The target is the methylated-DNA-[protein]-cysteine S-methyltransferase DNA binding domain-containing protein from Acidobacteriota.

Target sequence: MLLPIERAIRAIPRGKVSTYGAIARAAGFPGAARQVAKVLRRSFGLPWQRVLGAGGEIKLRGDSAIEQRLRLEAEGVRFRGRKVDMKAHEFKALRLKK

Starting antibody Fv, numbered sequentially along each chain: VH: EVQLVQSGAEVKKPGESLKISCKGSGYTFTFYFIAWVRQMPGKGLEWMGMIFPEFSYIRYSPSFQGQVTISADKSITTAYLQWSSLKASDTAMYYCARDGDDGYNKLAYWGQGTLVTVSS VL: DIVMTQTPLSSPVTLGQPASISCRSSQSLEKDFGFVMLSWLQQRPGQPPRLLIYKGSNRFSGVPDRFSGSGAGTDFTLKISRVEAEDVGVYYCMQSSEFPWTFGGGTKVEIK

A model of the two together, with the target as the first chain:
């Protein structure tokens, strides 16, 4: 479970984003969004800033939320209010299994 | 490799200004917070504040708000800590530190420190 | 401000024996998804601090496996399973859950 999830997260390019649920599905574990959070918590060097809640919501709190937004904006990711513009920035290749 | 190289030791008198530097290399400078940490002689660590250089977003510890100025120059990958009027109580070691790669490891990489001595 | 309280202040240890350092926060350091915004730093004599443990229990790159972190909520522990001479120094816990980030007062580990 961990390696496929890590691979799916690493595949998200700069300027693109995905969701916990979409990453879980792409890794072959639909419904395992909590496991995606565990992988981010345990792993080193993943593009953690590119992983969002449903609809482009930042799920982190406090300073980590501020940092996530700043890093995404530095990558050219646009926000509509408090959410990422998912139409523009969602990495669609993760939706394709196989 | 990630490196933070700080400016050399300073000996100053009360009332003088000072600007010390922290040059980052081996990474994309503007993508990471750089923090400043004070360590008074024989004492522990104090977080002074931090800067996100891309947008000049700065947070100060309330204890240091108005006492120092944090800044950065993106073009030379350098962060700064500055006093307009030093006091003897500013005598300390000052470190810069960068956050880690995963957004959860804070202050993962440290400069060598800059000793500032303020005395009559 | 979150107050971080470390015990003991000094931990003299025989080479090869374990050491255990406690850190208590004035409020919970847990975040969404069970993240814990607690770090452990080592400062050897005459050197800058070095990150050992982040997120309560994650060992930073290049840190020996004799260092382990544990705890949740407000109570955290750093353990050194077998103290070596190079482990002499002061150990600090740090919270980054909310501004301002704050450190514990430090625990000096020394060889007796």
């Amino acid at each position: 479970m961990l390696l496929p999830i890590e691979r799916a997260i690493r595949a998200i390019p700069r300027g693109k984003v995905s969701t916990y649920g979409a990453i879980a599905r792409a890794a072959g574990f639909p419904g395992a969004a909590r496991q995606v959070a565990k992988v981010l918590r345990r792993s080193f060097g993943l593009p953690w800033q590119r992983v969002l809640g449903a609809g482009g919501e930042i799920k982190l709190r406090g300073d980590s939320a501020i940092e996530q937004r700043l890093r995404l904006e530095a990558e050219g990711v646009r926000f509509r209010g408090r959410k990422v513009d998912m139409k523009a920035h969602e990495f669609k290749a993760l939706r394709l299994k196989k | 490799e990630v490196q933070l190289v700080q400016s050399g030791a300073e000996v100053k008198k009360p009332g003088e200004s000072l600007k010390i530097s922290c040059k980052g290399s081996g990474y994309t400078f503007t993508f990471y917070f750089i923090a400043w940490v004070r360590q008074m002689p024989g004492k522990g660590l104090e977080w002074m504040g931090m800067i996100f250089p891309e947008f000049s977003y700065i947070r100060y510890s309330p204890s240091f708000q108005g006492q120092v100025t944090i800044s950065a120059d993106k073009s030379i990958t350098t962060a700064y800590l500055q006093w307009s009027s030093l006091k003897a109580s500013d005598t300390a070691m000052y470190y810069c530190a960068r956050d880690g790669d995963d957004g959860y490891n804070k202050l993962a990489y440290w400069g060598q420190g800059t000793l500032v001595t303020v005395s009559s | 401000d979150i107050v971080m309280t470390q015990t003991p202040l000094s931990s003299p240890v025989t080479l090869g024996q374990p050491a255990s350092i406690s850190c208590r926060s004035s409020q919970s350091l847990e975040k969404d998804f069970g993240f814990v915004m607690l770090s452990w730093l080592q400062q050897r004599p005459g050197q800058p601090p070095r990150l050992l443990i982040y997120k309560g229990s994650n060992r930073f790159s290049g840190v020996p496996d004799r260092f382990s972190g544990s705890g949740a909520g407000t109570d955290f522990t750093l353990k050194i399973s077998r103290v070596e001479a190079e482990d002499v120094g002061v150990y600090y816990c740090m919270q980054s859950s909310e501004f301002p980030w704050t450190f514990g007062g430090g625990t000096k580990v020394e060889i007796k």

All structures and binding outcomes here are computational estimates, and none has been measured.

Trial 1 makes the edits D to R at position L:32 and F to E at position L:99 (H: and L: mark the binder's heavy and light chains; target residues have no prefix). L:D32 forms a salt bridge with R61, and L:F99 rests against D63. Predicted affinity is essentially unchanged, so the starting design remains the incumbent, the best so far. The arginine meets L60 and hydrogen-bonds to S64, perhaps offsetting the lost bridge and the like charge now beside D63.

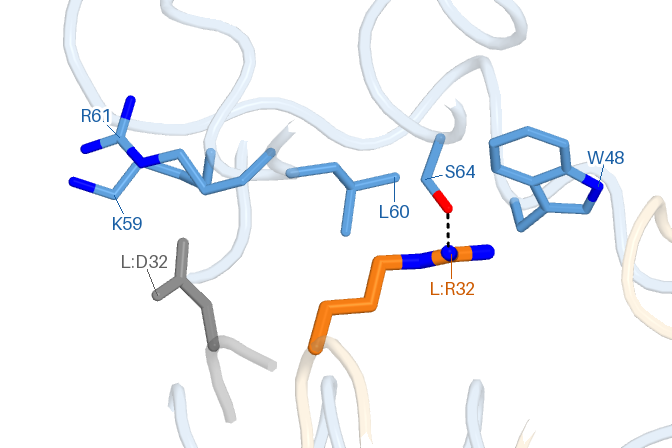
D to R at position L:32 near L60, R61 and S64, with the old side chain gray, the new one orange and target residues blue. Dashes in these pictures mark polar contacts in a single prediction; the text goes by what most predictions agree on, which may be fewer bonds.

Trial 2 combines Y to S at position H:104 with K to E at position L:55. The tyrosine touches L60, while the lysine lies along R41 and hydrogen-bonds to its backbone. Predicted affinity falls sharply, and both edits are dropped. The variant cannot be placed reliably. One possible cause is that glutamate cannot donate the lysine's hydrogen bond.

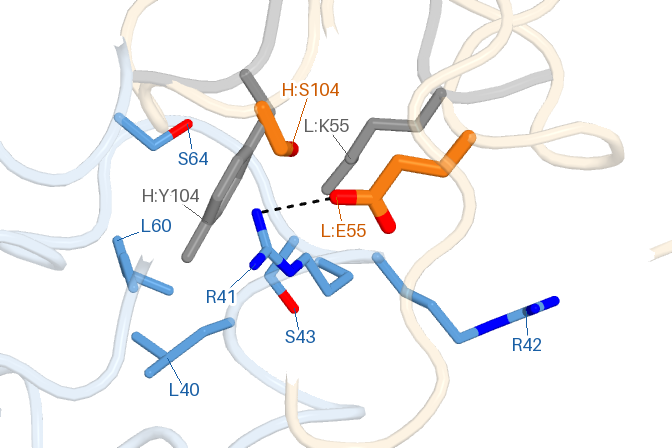
Y to S at position H:104 and K to E at position L:55, with R41 and L60.

Trial 3 changes F to M at position H:52, where the ring contacts L70 and R71, and K to W at position L:55, beside R41. The variant is a poorer predicted binder and is set aside. Its placement is uncertain, so contacts cannot show which edit is responsible.

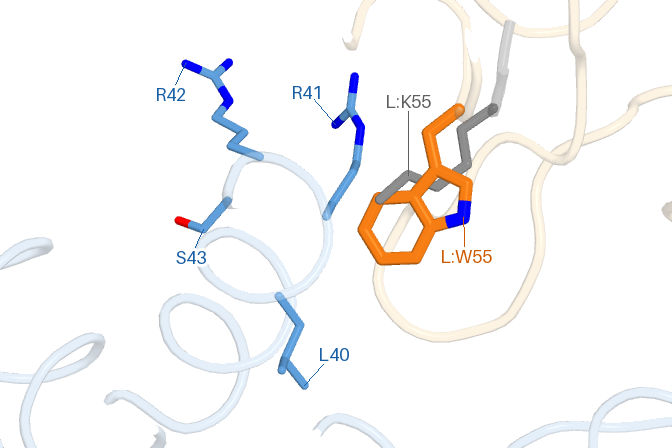
K to W at position L:55, beside L40, R41, R42 and S43.

Trial 4 makes a single edit, G to I at position L:34, where the glycine only grazes R41. Predicted affinity rises, and the variant becomes the incumbent. The isoleucine settles against L40 and L60, suggesting that it covers a hydrophobic patch glycine cannot reach. Shifts elsewhere may contribute: L:E30 gains a salt bridge with R41 and H:Y104 engages F44 and the L40 backbone, although H:F33 leaves E67 and L:F35 leaves R41.

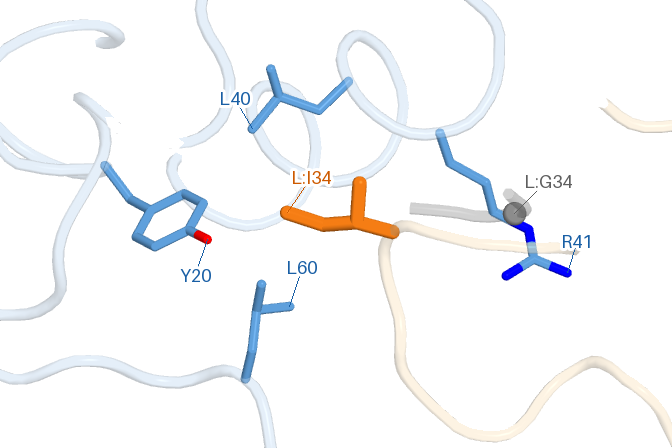
G to I at position L:34 near L40, R41 and L60, with the old binder laid onto the new pose.

Trial 5 pairs F to I at position H:55 with Y to N at position H:104. In the incumbent, H:F55 covers E73 and A74, while H:Y104 touches S43, F44 and W48 and bonds to the L40 backbone. The pair underperforms badly in silico and is discarded. No dependable pose emerges, though the loss of either ring could matter.

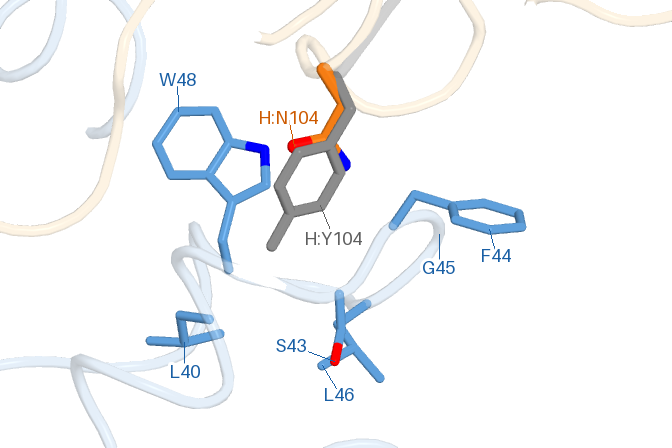
Y to N at position H:104, among L40, S43, F44 and W48.

Trial 6 introduces F to E at position H:52, F to P at position H:55 and F to D at position L:99. The heavy-chain rings together cover L70, E73 and A74, and L:F99 contacts D63 through both side chain and backbone. These edits are expected to hurt greatly and are not kept. The new contacts are unknown, but a carboxylate beside L70, a proline constraining the loop and an acid near D63 are all plausible costs.

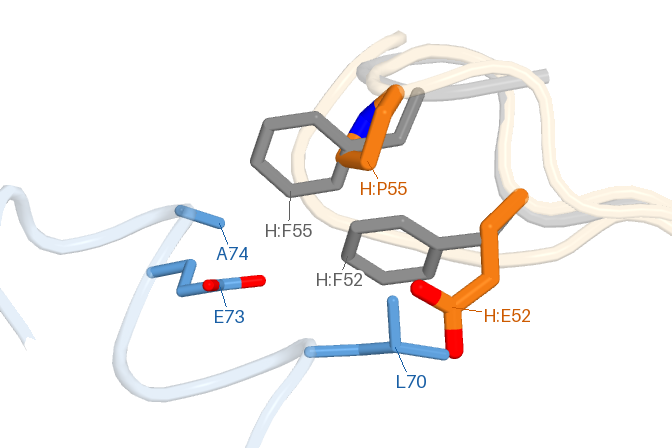
F to E at position H:52 and F to P at position H:55 near L70, E73 and A74, with the variant laid onto the earlier design's pose.

Trial 7 changes Y to F at position H:57, which lies against I66 and L70, and F to R at position L:99, next to D63. Predicted affinity holds about level, and the incumbent stays. H:F57 keeps the same neighbours, so the hydroxyl appears dispensable. L:R99 adds a salt bridge with D63 without evident net benefit.

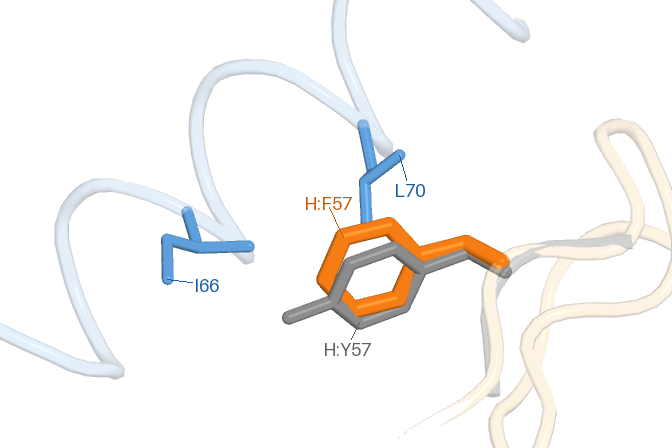
Y to F at position H:57, beside I66 and L70.

Trial 8 makes the edits F to L at position H:31 and F to L at position H:52. Both rings touch A74, and H:F52 also meets L70. The result is a much poorer predicted binder and is rejected. It has no trustworthy pose, but since leucine is also hydrophobic, shape may matter at one or both sites.

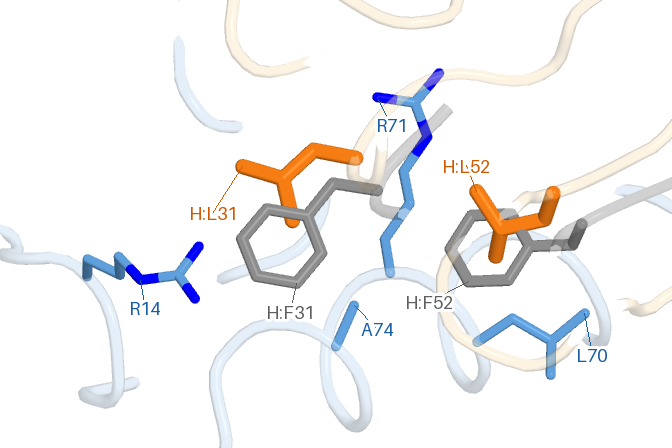
F to L at positions H:31 and H:52, with R14, L70, R71 and A74.

Trial 9 changes F to W at position H:52, over L70 and A74, and D to W at position L:32, where the aspartate now touches L60 and hydrogen-bonds to S64. Predicted affinity falls steeply, leaving the incumbent in place. The binding geometry is unresolved, and either indole may be too bulky for its site.

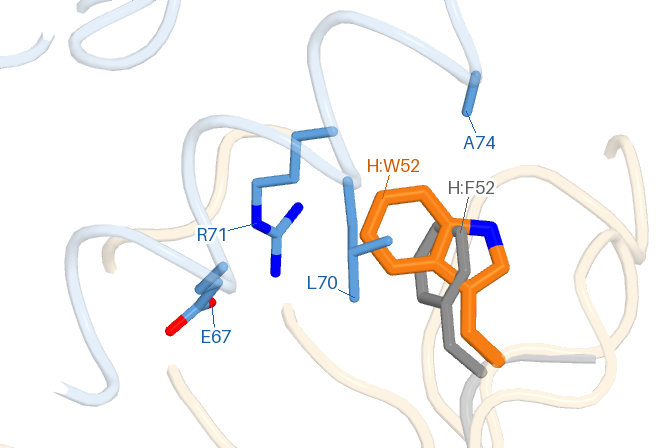
F to W at position H:52, near E67, L70, R71 and A74.

Trial 10 combines Y to A at position H:104 with M to Y at position L:37. H:Y104 contacts S43, F44, W48 and the L40 backbone, whereas the methionine has no consistent partner on the target. The variant outperforms the incumbent in silico and replaces it. The alanine makes no lasting contact, but L:Y37 presses on S64 and hydrogen-bonds to it, and the heavy chain regains contacts with E67 and R71. These gains seem to outweigh losses that include the backbone bond from H:D102 to W48. H:Y104 is thus dispensable here, so its removal alone need not explain trials 2 and 5.

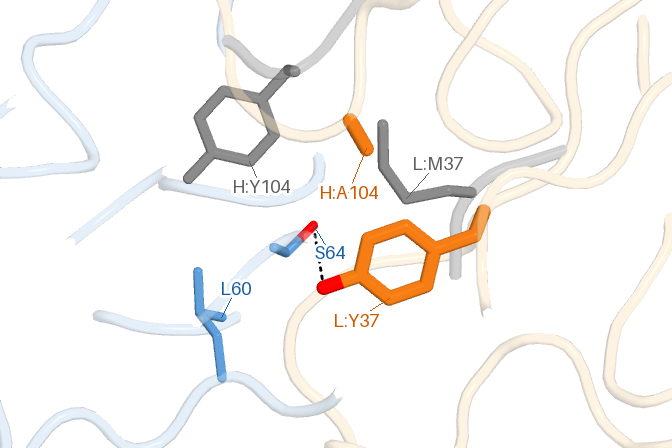
Y to A at position H:104 and M to Y at position L:37 near L60 and S64, with the old binder laid onto the new pose.

Trial 11 brings F to I at position H:31, where the ring touches R14 and A74, and F to S at position L:99, against D63. Together they are expected to help, and both are carried forward. The isoleucine only brushes R71 and A74, while the serine hydrogen-bonds to D63 through its backbone and side chain. Elsewhere, L:I34 reaches Y20. A small hydroxyl probably suits the D63 carboxylate better than a phenyl ring does, though neither edit is tested alone.

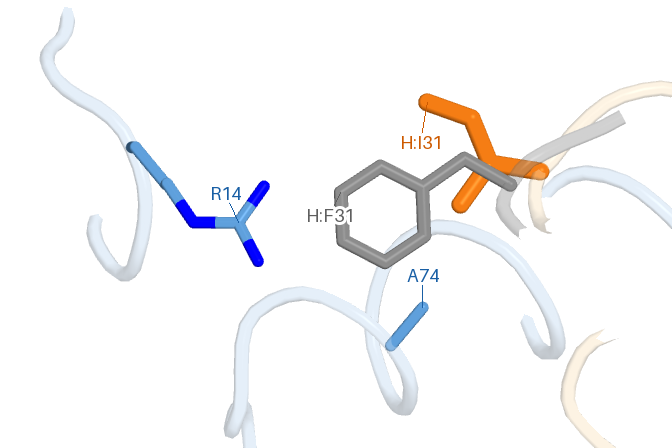
F to I at position H:31, with R14 and A74.

Trial 12 changes G to Y at position H:103 and F to Y at position L:33. The old residues use their backbones to bond with S64 and R41, respectively. Predicted affinity falls, and neither edit is retained. H:Y103 leans on W48, but both backbone bonds disappear and L:I34 leaves Y20, suggesting that the added bulk displaces the loops.

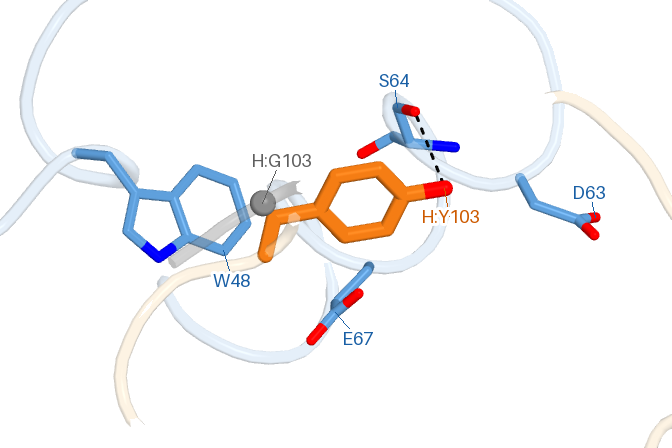
G to Y at position H:103, near W48, D63, S64 and E67.

Trial 13 changes only W to Y at position L:101, a hydrogen-bond partner of D63. The variant performs much like the incumbent in silico and is not adopted. The tyrosine touches D63 without that bond, and new light-chain contacts with F44 and W48 may compensate.

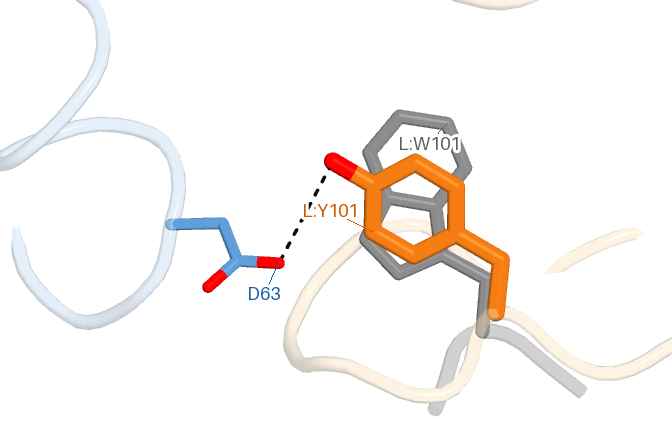
W to Y at position L:101, beside D63.

Trial 14 joins F to W at position H:55, over L70, E73 and A74, with W to R at position L:101, bonded to D63. Predicted affinity scarcely moves, so the incumbent stands. H:W55 keeps its neighbours and bonds to the L70 backbone, while L:R101 forms a salt bridge with D63. However, L:S99 loses its bonds to D63, so one polar interaction may simply replace another.

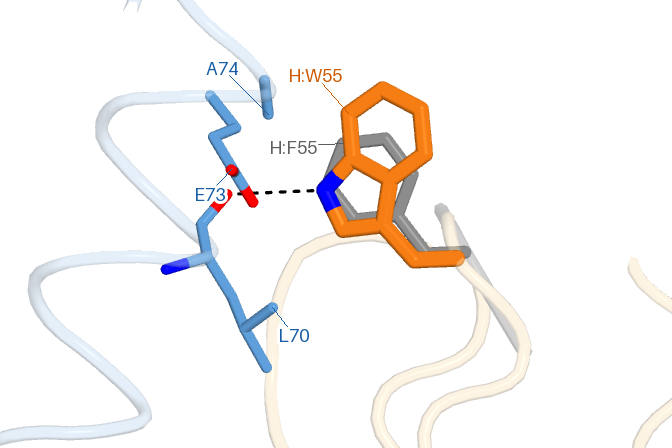
F to W at position H:55, with L70, E73 and A74.

Trial 15 makes the framework edit Y to L at position L:54, where the tyrosine lies at the fringe of S43 and F44. It is expected to be roughly neutral and is not carried forward. The leucine rests against F44, a contact that apparently adds little.

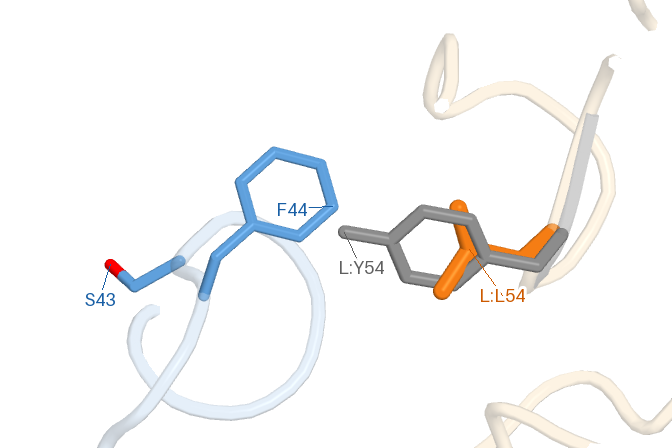
Y to L at position L:54, beside S43 and F44.

Trial 16 combines D to S at position H:99, F to D at position L:33 and S to L at position L:97. H:D99 sits near the like-charged E67, the L:F33 backbone bonds to R41, and L:S97 skims R61, G62 and D63. The variant is a better predicted binder and becomes the incumbent. H:S99 hydrogen-bonds to E67, L:D33 preserves the bond to R41, and L:L97 lies against R61 while making a main-chain bond with D63. Relieved repulsion and closer packing are likely contributors, but their shares cannot be separated.

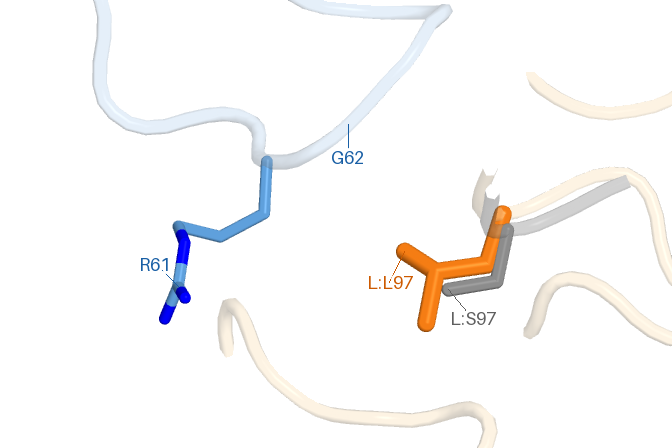
S to L at position L:97, next to R61 and G62.

The design from trial 16 is the best overall. It carries the edits of trials 4, 10, 11 and 16 and is a far better predicted binder than the start, with a confidently modelled interface.

Final sequence: VH: EVQLVQSGAEVKKPGESLKISCKGSGYTFTIYFIAWVRQMPGKGLEWMGMIFPEFSYIRYSPSFQGQVTISADKSITTAYLQWSSLKASDTAMYYCARSGDDGANKLAYWGQGTLVTVSS VL: DIVMTQTPLSSPVTLGQPASISCRSSQSLEKDDIFVYLSWLQQRPGQPPRLLIYKGSNRFSGVPDRFSGSGAGTDFTLKISRVEAEDVGVYYCMQSLESPWTFGGGTKVEIK

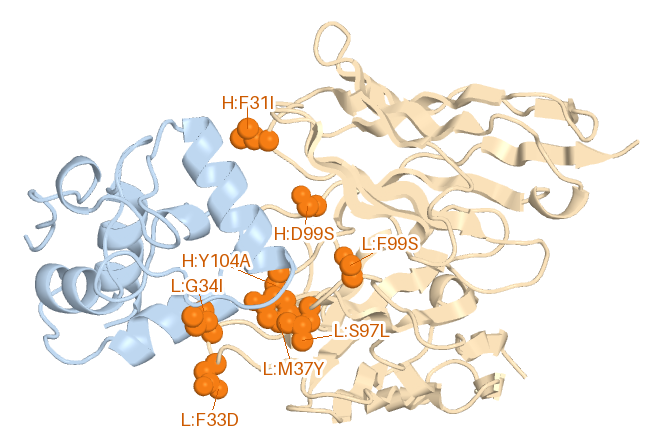
The whole final complex, with the target pale blue, the binder pale orange and side chains that differ from the start as orange spheres.

Against this target, the predictions favor aromatic residues at H:33, H:52, H:55 and H:57, covering the helical surface around L70. They also favor a branched hydrophobic residue at L:34, near L60, the only gain traced to a single edit. Around D63, S64 and E67 they favor hydrogen-bond donors, with serine at H:99 and L:99 and tyrosine at L:37, alongside leucine at L:97 against R61, though each arrives with other edits. H:R59 and H:K106 supply salt bridges to D63 and E67, while additional arginines near D63 bring no predicted gain.

The predictions argue against replacing H:F52, or L:K55 with its bonds to the target backbone around R41. Every variant that does so underperforms in silico, although none isolates either position. With the same caution, they favor keeping glycine at H:103 and avoiding an acidic side chain at H:99, opposite E67.